Researcher: The target is Immunity protein 35 domain-containing protein.

Target sequence: MQLEKELDIAEISAALHPKRRIVVLQREDGLYTYAEQYHYVSHYEGKIIAEGWATLPSDDIFSTSEIAETEGRAAFSRRYGVAY

Starting minibinder: SPEIVREFIRLAKEGEELERRIGELVERLKKIGKAQAFLDSYPPAAKFFMAFSAVVEGEPPSEEAVRMLYGLVHHFKDQLAEAEERAAEEERRQ

This is the structural model for those sequences.
Amino acid sequence: MQLEKELDIAEISAALHPKRRIVVLQREDGLYTYAEQYHYVSHYEGKIIAEGWATLPSDDIFSTSEIAETEGRAAFSRRYGVAY
Amino acid sequence: SPEIVREFIRLAKEGEELERRIGELVERLKKIGKAQAFLDSYPPAAKFFMAFSAVVEGEPPSEEAVRMLYGLVHHFKDQLAEAEERAAEEERRQ
Repeated sequence: MQLEKELDIAEISAALHPKRRIVVLQREDGLYTYAEQYHYVSHYEGKIIAEGWATLPSDDIFSTSEIAETEGRAAFSRRYGVAY
Repeated sequence: SPEIVREFIRLAKEGEELERRIGELVERLKKIGKAQAFLDSYPPAAKFFMAFSAVVEGEPPSEEAVRMLYGLVHHFKDQLAEAEERAAEEERRQ
């Protein structure tokens, strides 16, 4: 999959990893999907040993990136009860 | 050192438990038609750290190997916990 667009980072205080965003991805077949990502930082003995964005499962497919973005925002807002 | 070996063994056991939990989650997800989406999103990295443990078996674990295994185990543990929670939510909707 190829990154099409990164949406704004939201702070979800109740989540184990509070920094979250939606990304729009282009599939190899040229159609689009959205996925939620969270930022992680792994520590070992007080030192950062890894950090990055983890991608959660996505299974919805859309004909355009604009539709994927709209649906991704709606899903995120519904899940967390926030404006997104 | 004995501390490094003990920590390596502990992390390897955590990895085996994660593999068991992944198998259980896949079976739950099959029942709601979501197993393929999970497998597509969670690459064989969990199997990779199991294979990584097997590769270093022939030599004493180094501090670097323990650090790498620690990072892998905790990274996938958090991802799996999130996936399990979402599976439970989806089961309630269906």

Modeller: Every structure and change in binding discussed here is a prediction, not a measurement.

Researcher: What do the binder mutations V66R and E89N do together?

Modeller: They are predicted to impair binding severely. Binder V66 only grazes target Y44, while E89 forms a salt bridge with target R79, which a neutral asparagine cannot keep. The variant has no reliable placement on the target, so its contacts are unknown, and neither mutation can be blamed alone.

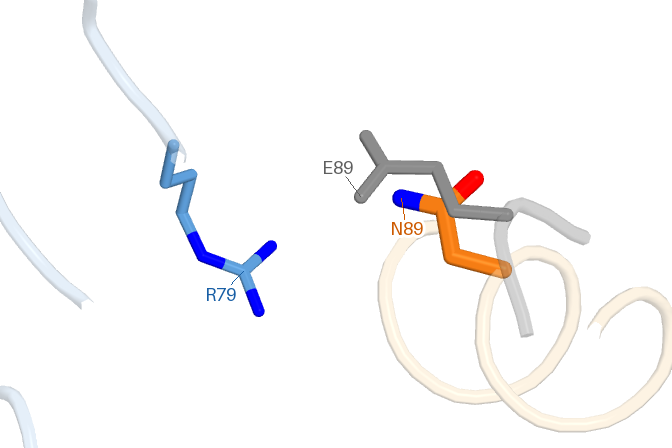
Binder mutation E89N beside target R79, with the old side chain gray, the new one orange and the target blue. Dashes in these pictures mark polar contacts in a single prediction; a bond that most other predictions lack is treated as absent in the text.

Researcher: How about Y70I with H75F, in the binder's fourth helix?

Modeller: The pair is predicted to be neutral, so the start remains the running best. I70 keeps the tyrosine's packing against target Y44 and I49 but loses its hydrogen bond to the target H43 backbone. F75 lies against target Y40, like the histidine, and also reaches target A54. Gains and losses may cancel.

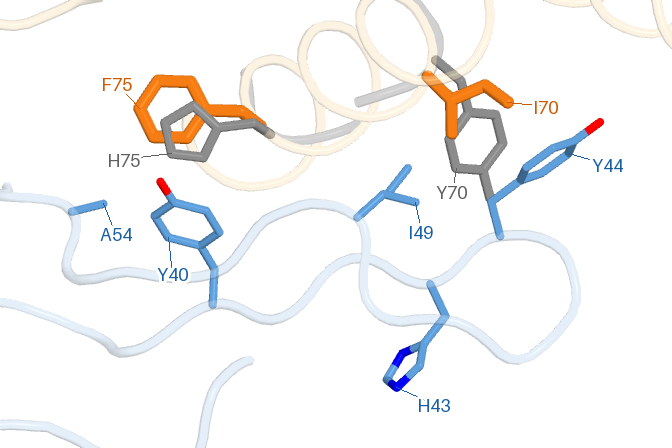
Y70I and H75F with target Y40, H43, Y44, I49 and A54.

Researcher: And R67H alone?

Modeller: Predicted binding is much weaker. Binder R67 rests against target Y44 and I49, and the shorter histidine may not reach that patch. This is only an inference, since the variant has no dependable bound structure.

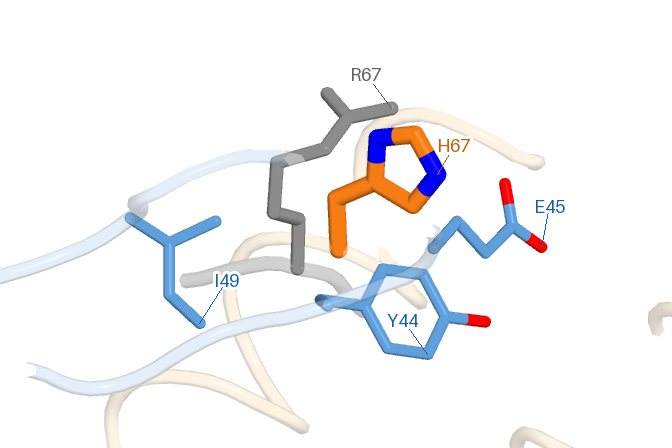
R67H near target Y44, E45 and I49.

Researcher: What does E89Q do, near the end of that helix?

Modeller: It is expected to hurt. Glutamine has about the size of glutamate but lacks its charge, which suggests that the salt bridge to target R79 matters in the starting design. How this variant sits on the target is uncertain.

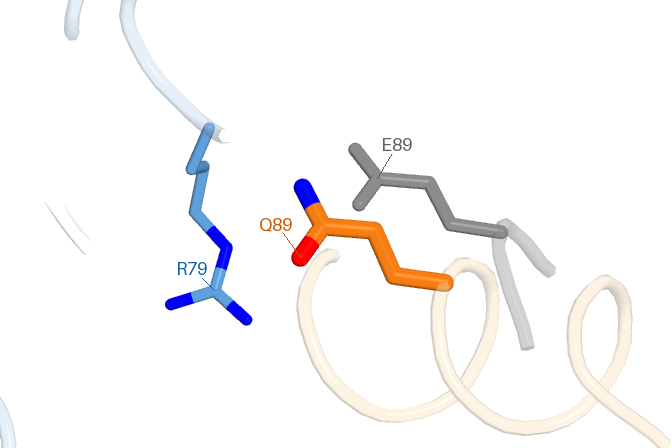
E89Q beside target R79.

Researcher: What about R86W, one turn back?

Modeller: It is predicted to improve binding greatly, and becomes the running best. Binder R86 has a salt bridge to target E36 and a hydrogen bond to target Y80, but sits close to the target's positive R20 and R79. Tryptophan instead packs against target P57. Relief from repulsion, plus a broad ring against proline, plausibly outweighs the lost polar bonds. Binder E82 also gains contacts with target L16 and H17, while binder E89 loses its salt bridge, so that pairing seems dispensable here.

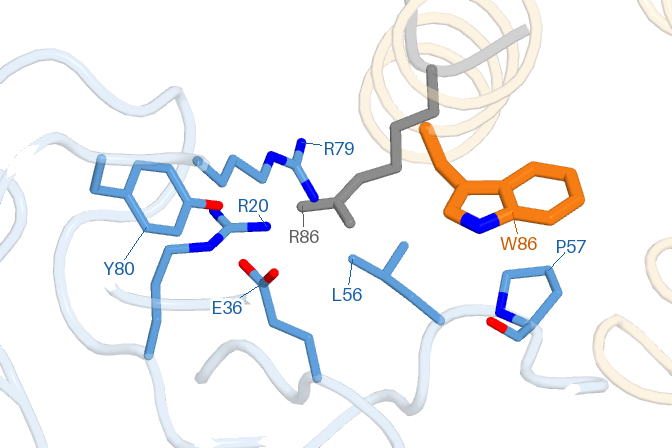
R86W among target R20, E36, L56, P57, R79 and Y80.

Researcher: With W86 in place, what comes of R67V and E82F?

Modeller: This variant underperforms badly in silico. In the running best, R67 leans on target Y44, while E82 hydrogen-bonds to target H17 and pairs with target R20. Valine is much shorter than arginine, and phenylalanine can make neither polar interaction. Either loss could matter, and there is no trustworthy pose to inspect.

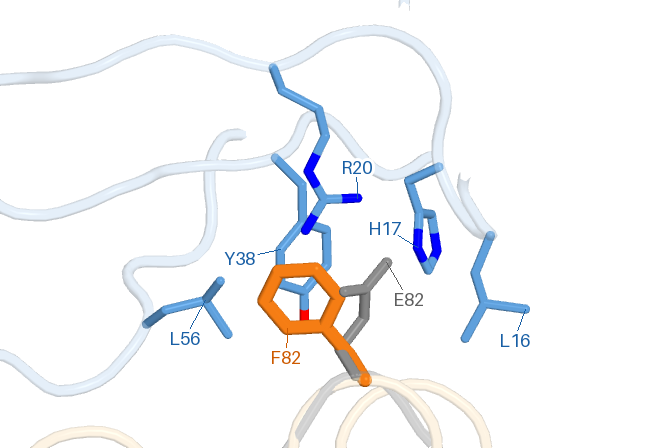
E82F laid onto the earlier design's pose, with target L16, H17, R20, Y38 and L56.

Researcher: How do H74Q and Q79H fare?

Modeller: Predicted binding is stronger, and both are carried forward. Binder Q79 only brushes target Y38, whereas H79 hydrogen-bonds to it and packs against target L56, as a compact polar ring can. Binder position 74 goes from grazing target S42 and H43 to having no lasting contact, and binder R67 regains packing with target I49. The contacts point toward H79, but the mutations are not separated.

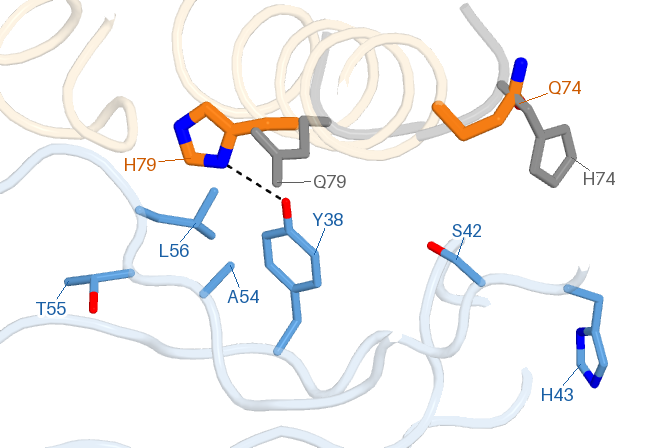
Q79H and H74Q with target Y38, S42, H43 and L56.

Researcher: Suppose H75F is combined with E82Q.

Modeller: The combination is predicted to be deleterious. F75 adds target A54 to the existing Y40 contact. Q82 still touches target Y38, but trades the salt bridge with target R20 for a hydrogen bond and loses target H17 and L56. That thinner network is a plausible cause, though this pair alone cannot establish it.

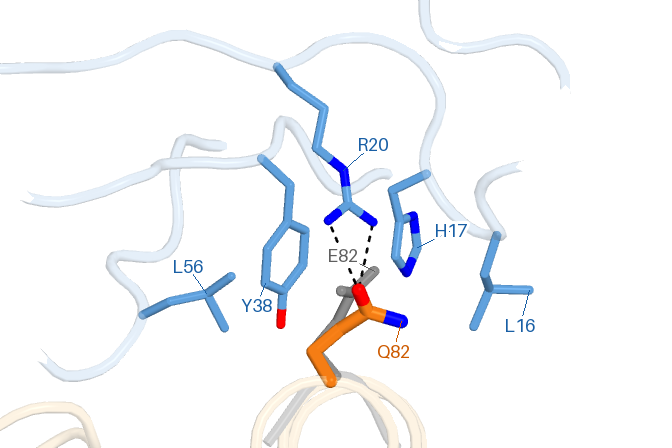
E82Q with target L16, H17, R20, Y38 and L56.

Researcher: What about S41R, on the binder's second helix?

Modeller: It is expected to hurt. Arginine keeps serine's contact with target P57 and reaches target M1. Elsewhere, binder H79 swaps target L56 for Y40, and binder R67 and D78 lose their packing with target I49 and H17, respectively. The larger side chain may disturb how the fourth helix sits.

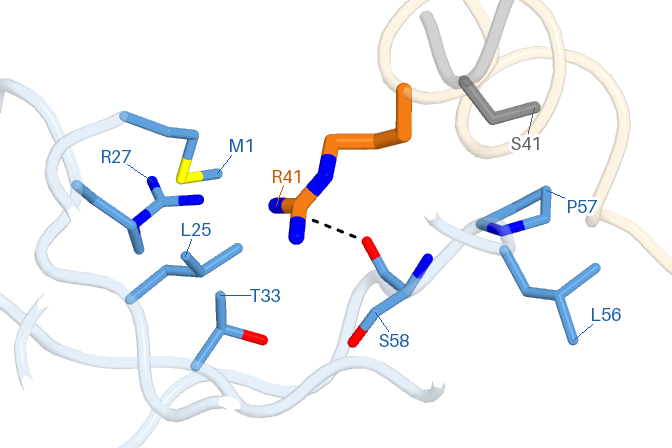
S41R with target M1, P57 and surrounding residues.

Researcher: And D78E together with H79Y?

Modeller: Predicted binding is weaker. E78 adds a hydrogen bond to target H17, which the aspartate only touches. Y79 packs against target Y38 and A54 and bonds to the target T55 backbone, but gives up histidine's hydrogen bond to Y38 and its contact with L56. With gains as well as losses, the contacts do not clearly explain the result.

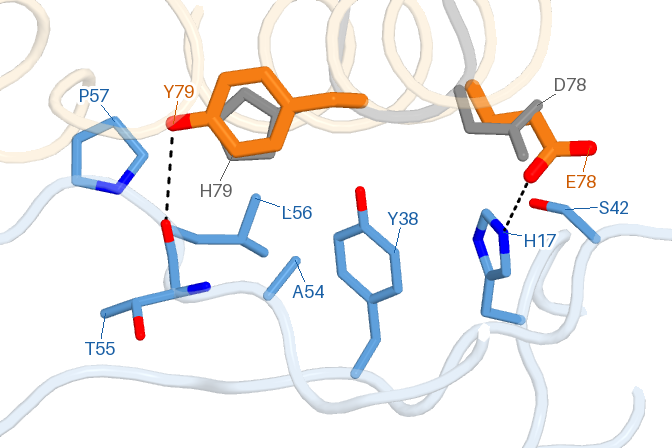
H79Y and D78E with target H17, Y38, A54, T55 and L56.

Researcher: What is the effect of A37S?

Modeller: Predicted binding is essentially unchanged, and alanine stays. Both small side chains sit against target D59 from the second helix, and the added hydroxyl finds no new bond to the target.

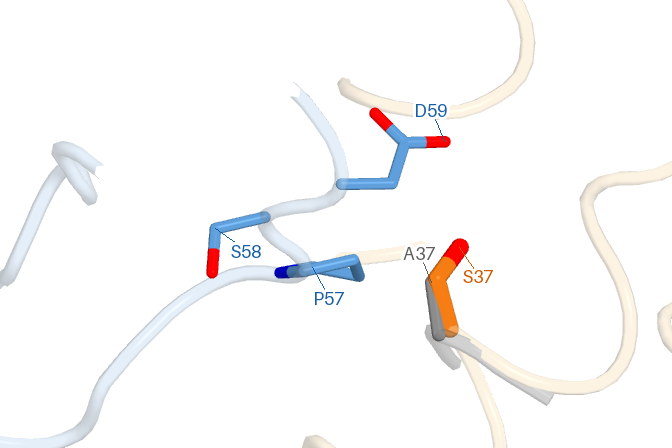
A37S beside target P57, S58 and D59.

Researcher: How does a variant with A81G and W86V compare?

Modeller: It underperforms the running best by a wide margin in silico. G81 loses alanine's faint touch on target L16. V86 contacts target L56 as well as P57, while binder H79 loses L56. Valine offers less surface than tryptophan, and glycine tends to destabilize helices, so either mutation may contribute.

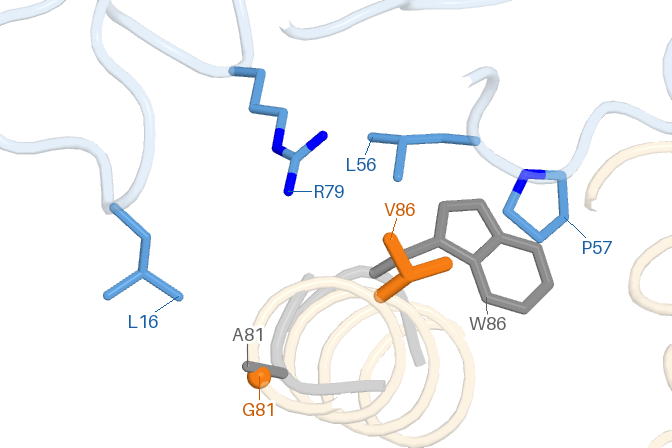
W86V and A81G with target L16, L56, P57 and R79.

Researcher: What happens with R67Y and E85L?

Modeller: They are predicted to be neutral and are not kept. Y67 packs against target Y44 and I49 as arginine does, hinting that reach and surface count for more there than charge. Binder position 85 stays peripheral, with glutamate skimming target R79 and leucine skimming both it and target L16.

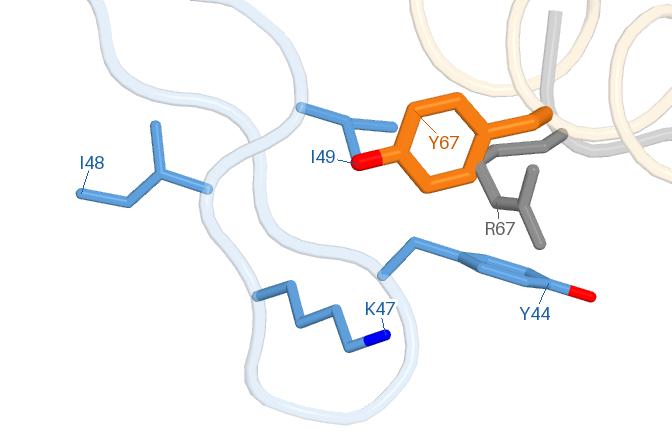
R67Y with target Y44, K47, I48 and I49.

Researcher: And two phenylalanines, Y70F and E82F?

Modeller: They are expected to hurt a great deal. F70 loses the tyrosine's contact with target Y44. F82 gives up the bonds to target H17 and R20 and lies against target E36, L56, P57 and R79. The binder shifts, its D78 now pairing with target R20 and its R67 leaving target Y44 and I49. Losing the glutamate may unseat the helix, though Y70F could share the blame.

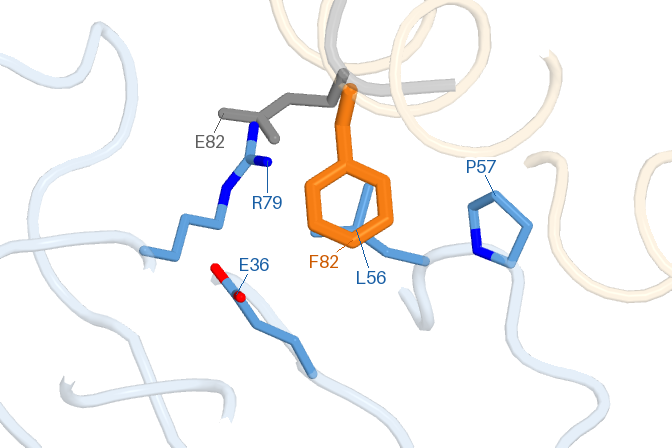
E82F with the old binder laid onto the new pose, beside target E36, L56, P57 and R79.

Researcher: What about A37E with A81F?

Modeller: The pair is predicted to impair binding. F81 turns a glancing contact with target L16 into packing, but E37 puts a negative charge against target D59, where alanine carries none. Binder E90 also comes near D59, and packing from binder R67 to target I49 and binder H79 to target L56 disappears. Repulsion is a reasonable suspect, although the bulk of F81 cannot be excluded.

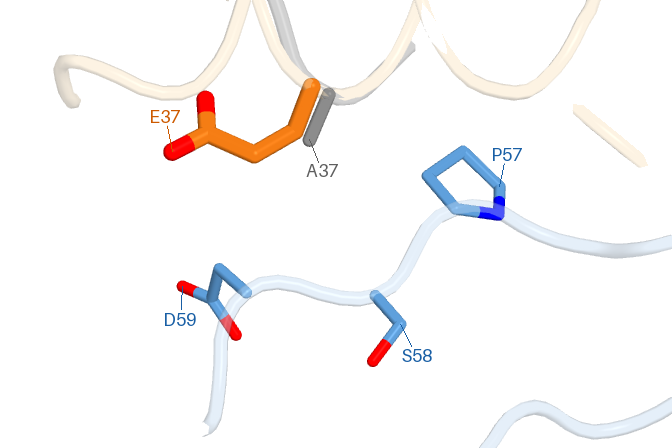
A37E beside target P57, S58 and D59.

Researcher: What does H75F do by itself?

Modeller: It outperforms the running best in silico and is kept. Binder H75 packs against target Y40, yet F75 holds no persistent target contact. The pose moves: binder R10 hydrogen-bonds to target Y44, binder Q74 bonds to the target H43 backbone, and binder Y42 meets target P57. Binder R67 leaves its patch, and binder E63 moves away from the like-charged target E45. The benefit therefore appears indirect. It also implicates E82Q in the earlier pairing with H75F on this same background.

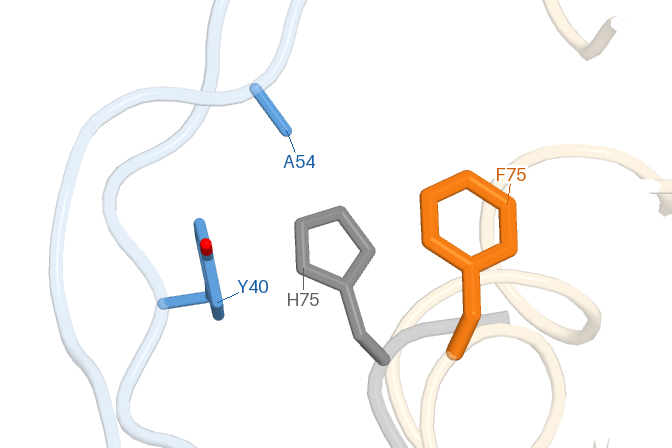
H75F with target Y40 and A54.

Researcher: Which design is best overall?

Modeller: The one carrying H74Q, H75F, Q79H and R86W. Its predicted binding is much stronger than the start's, and its interface is modelled with confidence.

Final sequence: SPEIVREFIRLAKEGEELERRIGELVERLKKIGKAQAFLDSYPPAAKFFMAFSAVVEGEPPSEEAVRMLYGLVQFFKDHLAEAEEWAAEEERRQ

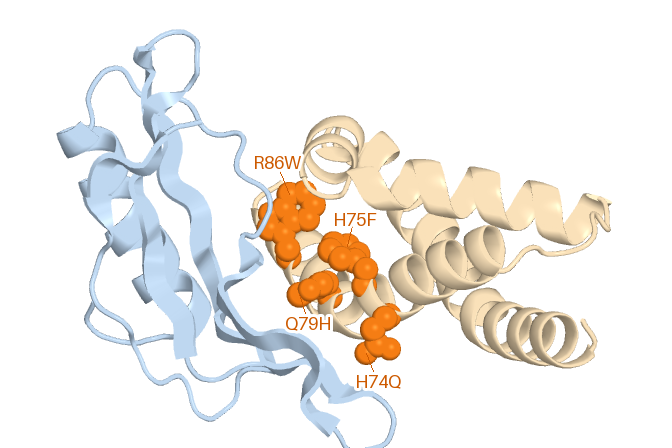
The whole final complex, with the target pale blue, the binder pale orange and the side chains that differ from the start as orange spheres.

Researcher: What does this target want from a binder?

Modeller: The predictions favor a fourth helix that combines specific polar bonds with aromatic packing. At binder position 82 they favor glutamate, which pairs with target R20 and hydrogen-bonds to target H17. Every variant replacing it fares worse, though each carries a second mutation. At 86, tryptophan against target L56 and P57 gives the largest isolated predicted gain. Histidine at 79 bonds to target Y38 and glutamine at 74 to target S42 and H43, with their benefit seen only as a pair. Phenylalanine at 75 seems to act through the pose.

Around these, binder Y70 and R10 meet target Y44, and binder D78 bonds to target S42. On the second helix, K34 pairs with target D59, and small residues at 37 and 41 suit the target loop from P57 to D59.

The predictions argue against arginine at binder positions 41 and 86, and against histidine at 67 or glutamine at 89 in the starting design. Paired mutations suggest, less firmly, avoiding an acid facing target D59, phenylalanine at binder 82, and shrinking binder 81 and 86 together. Extra contacts are not enough by themselves, since several variants add them and still have weaker predicted binding.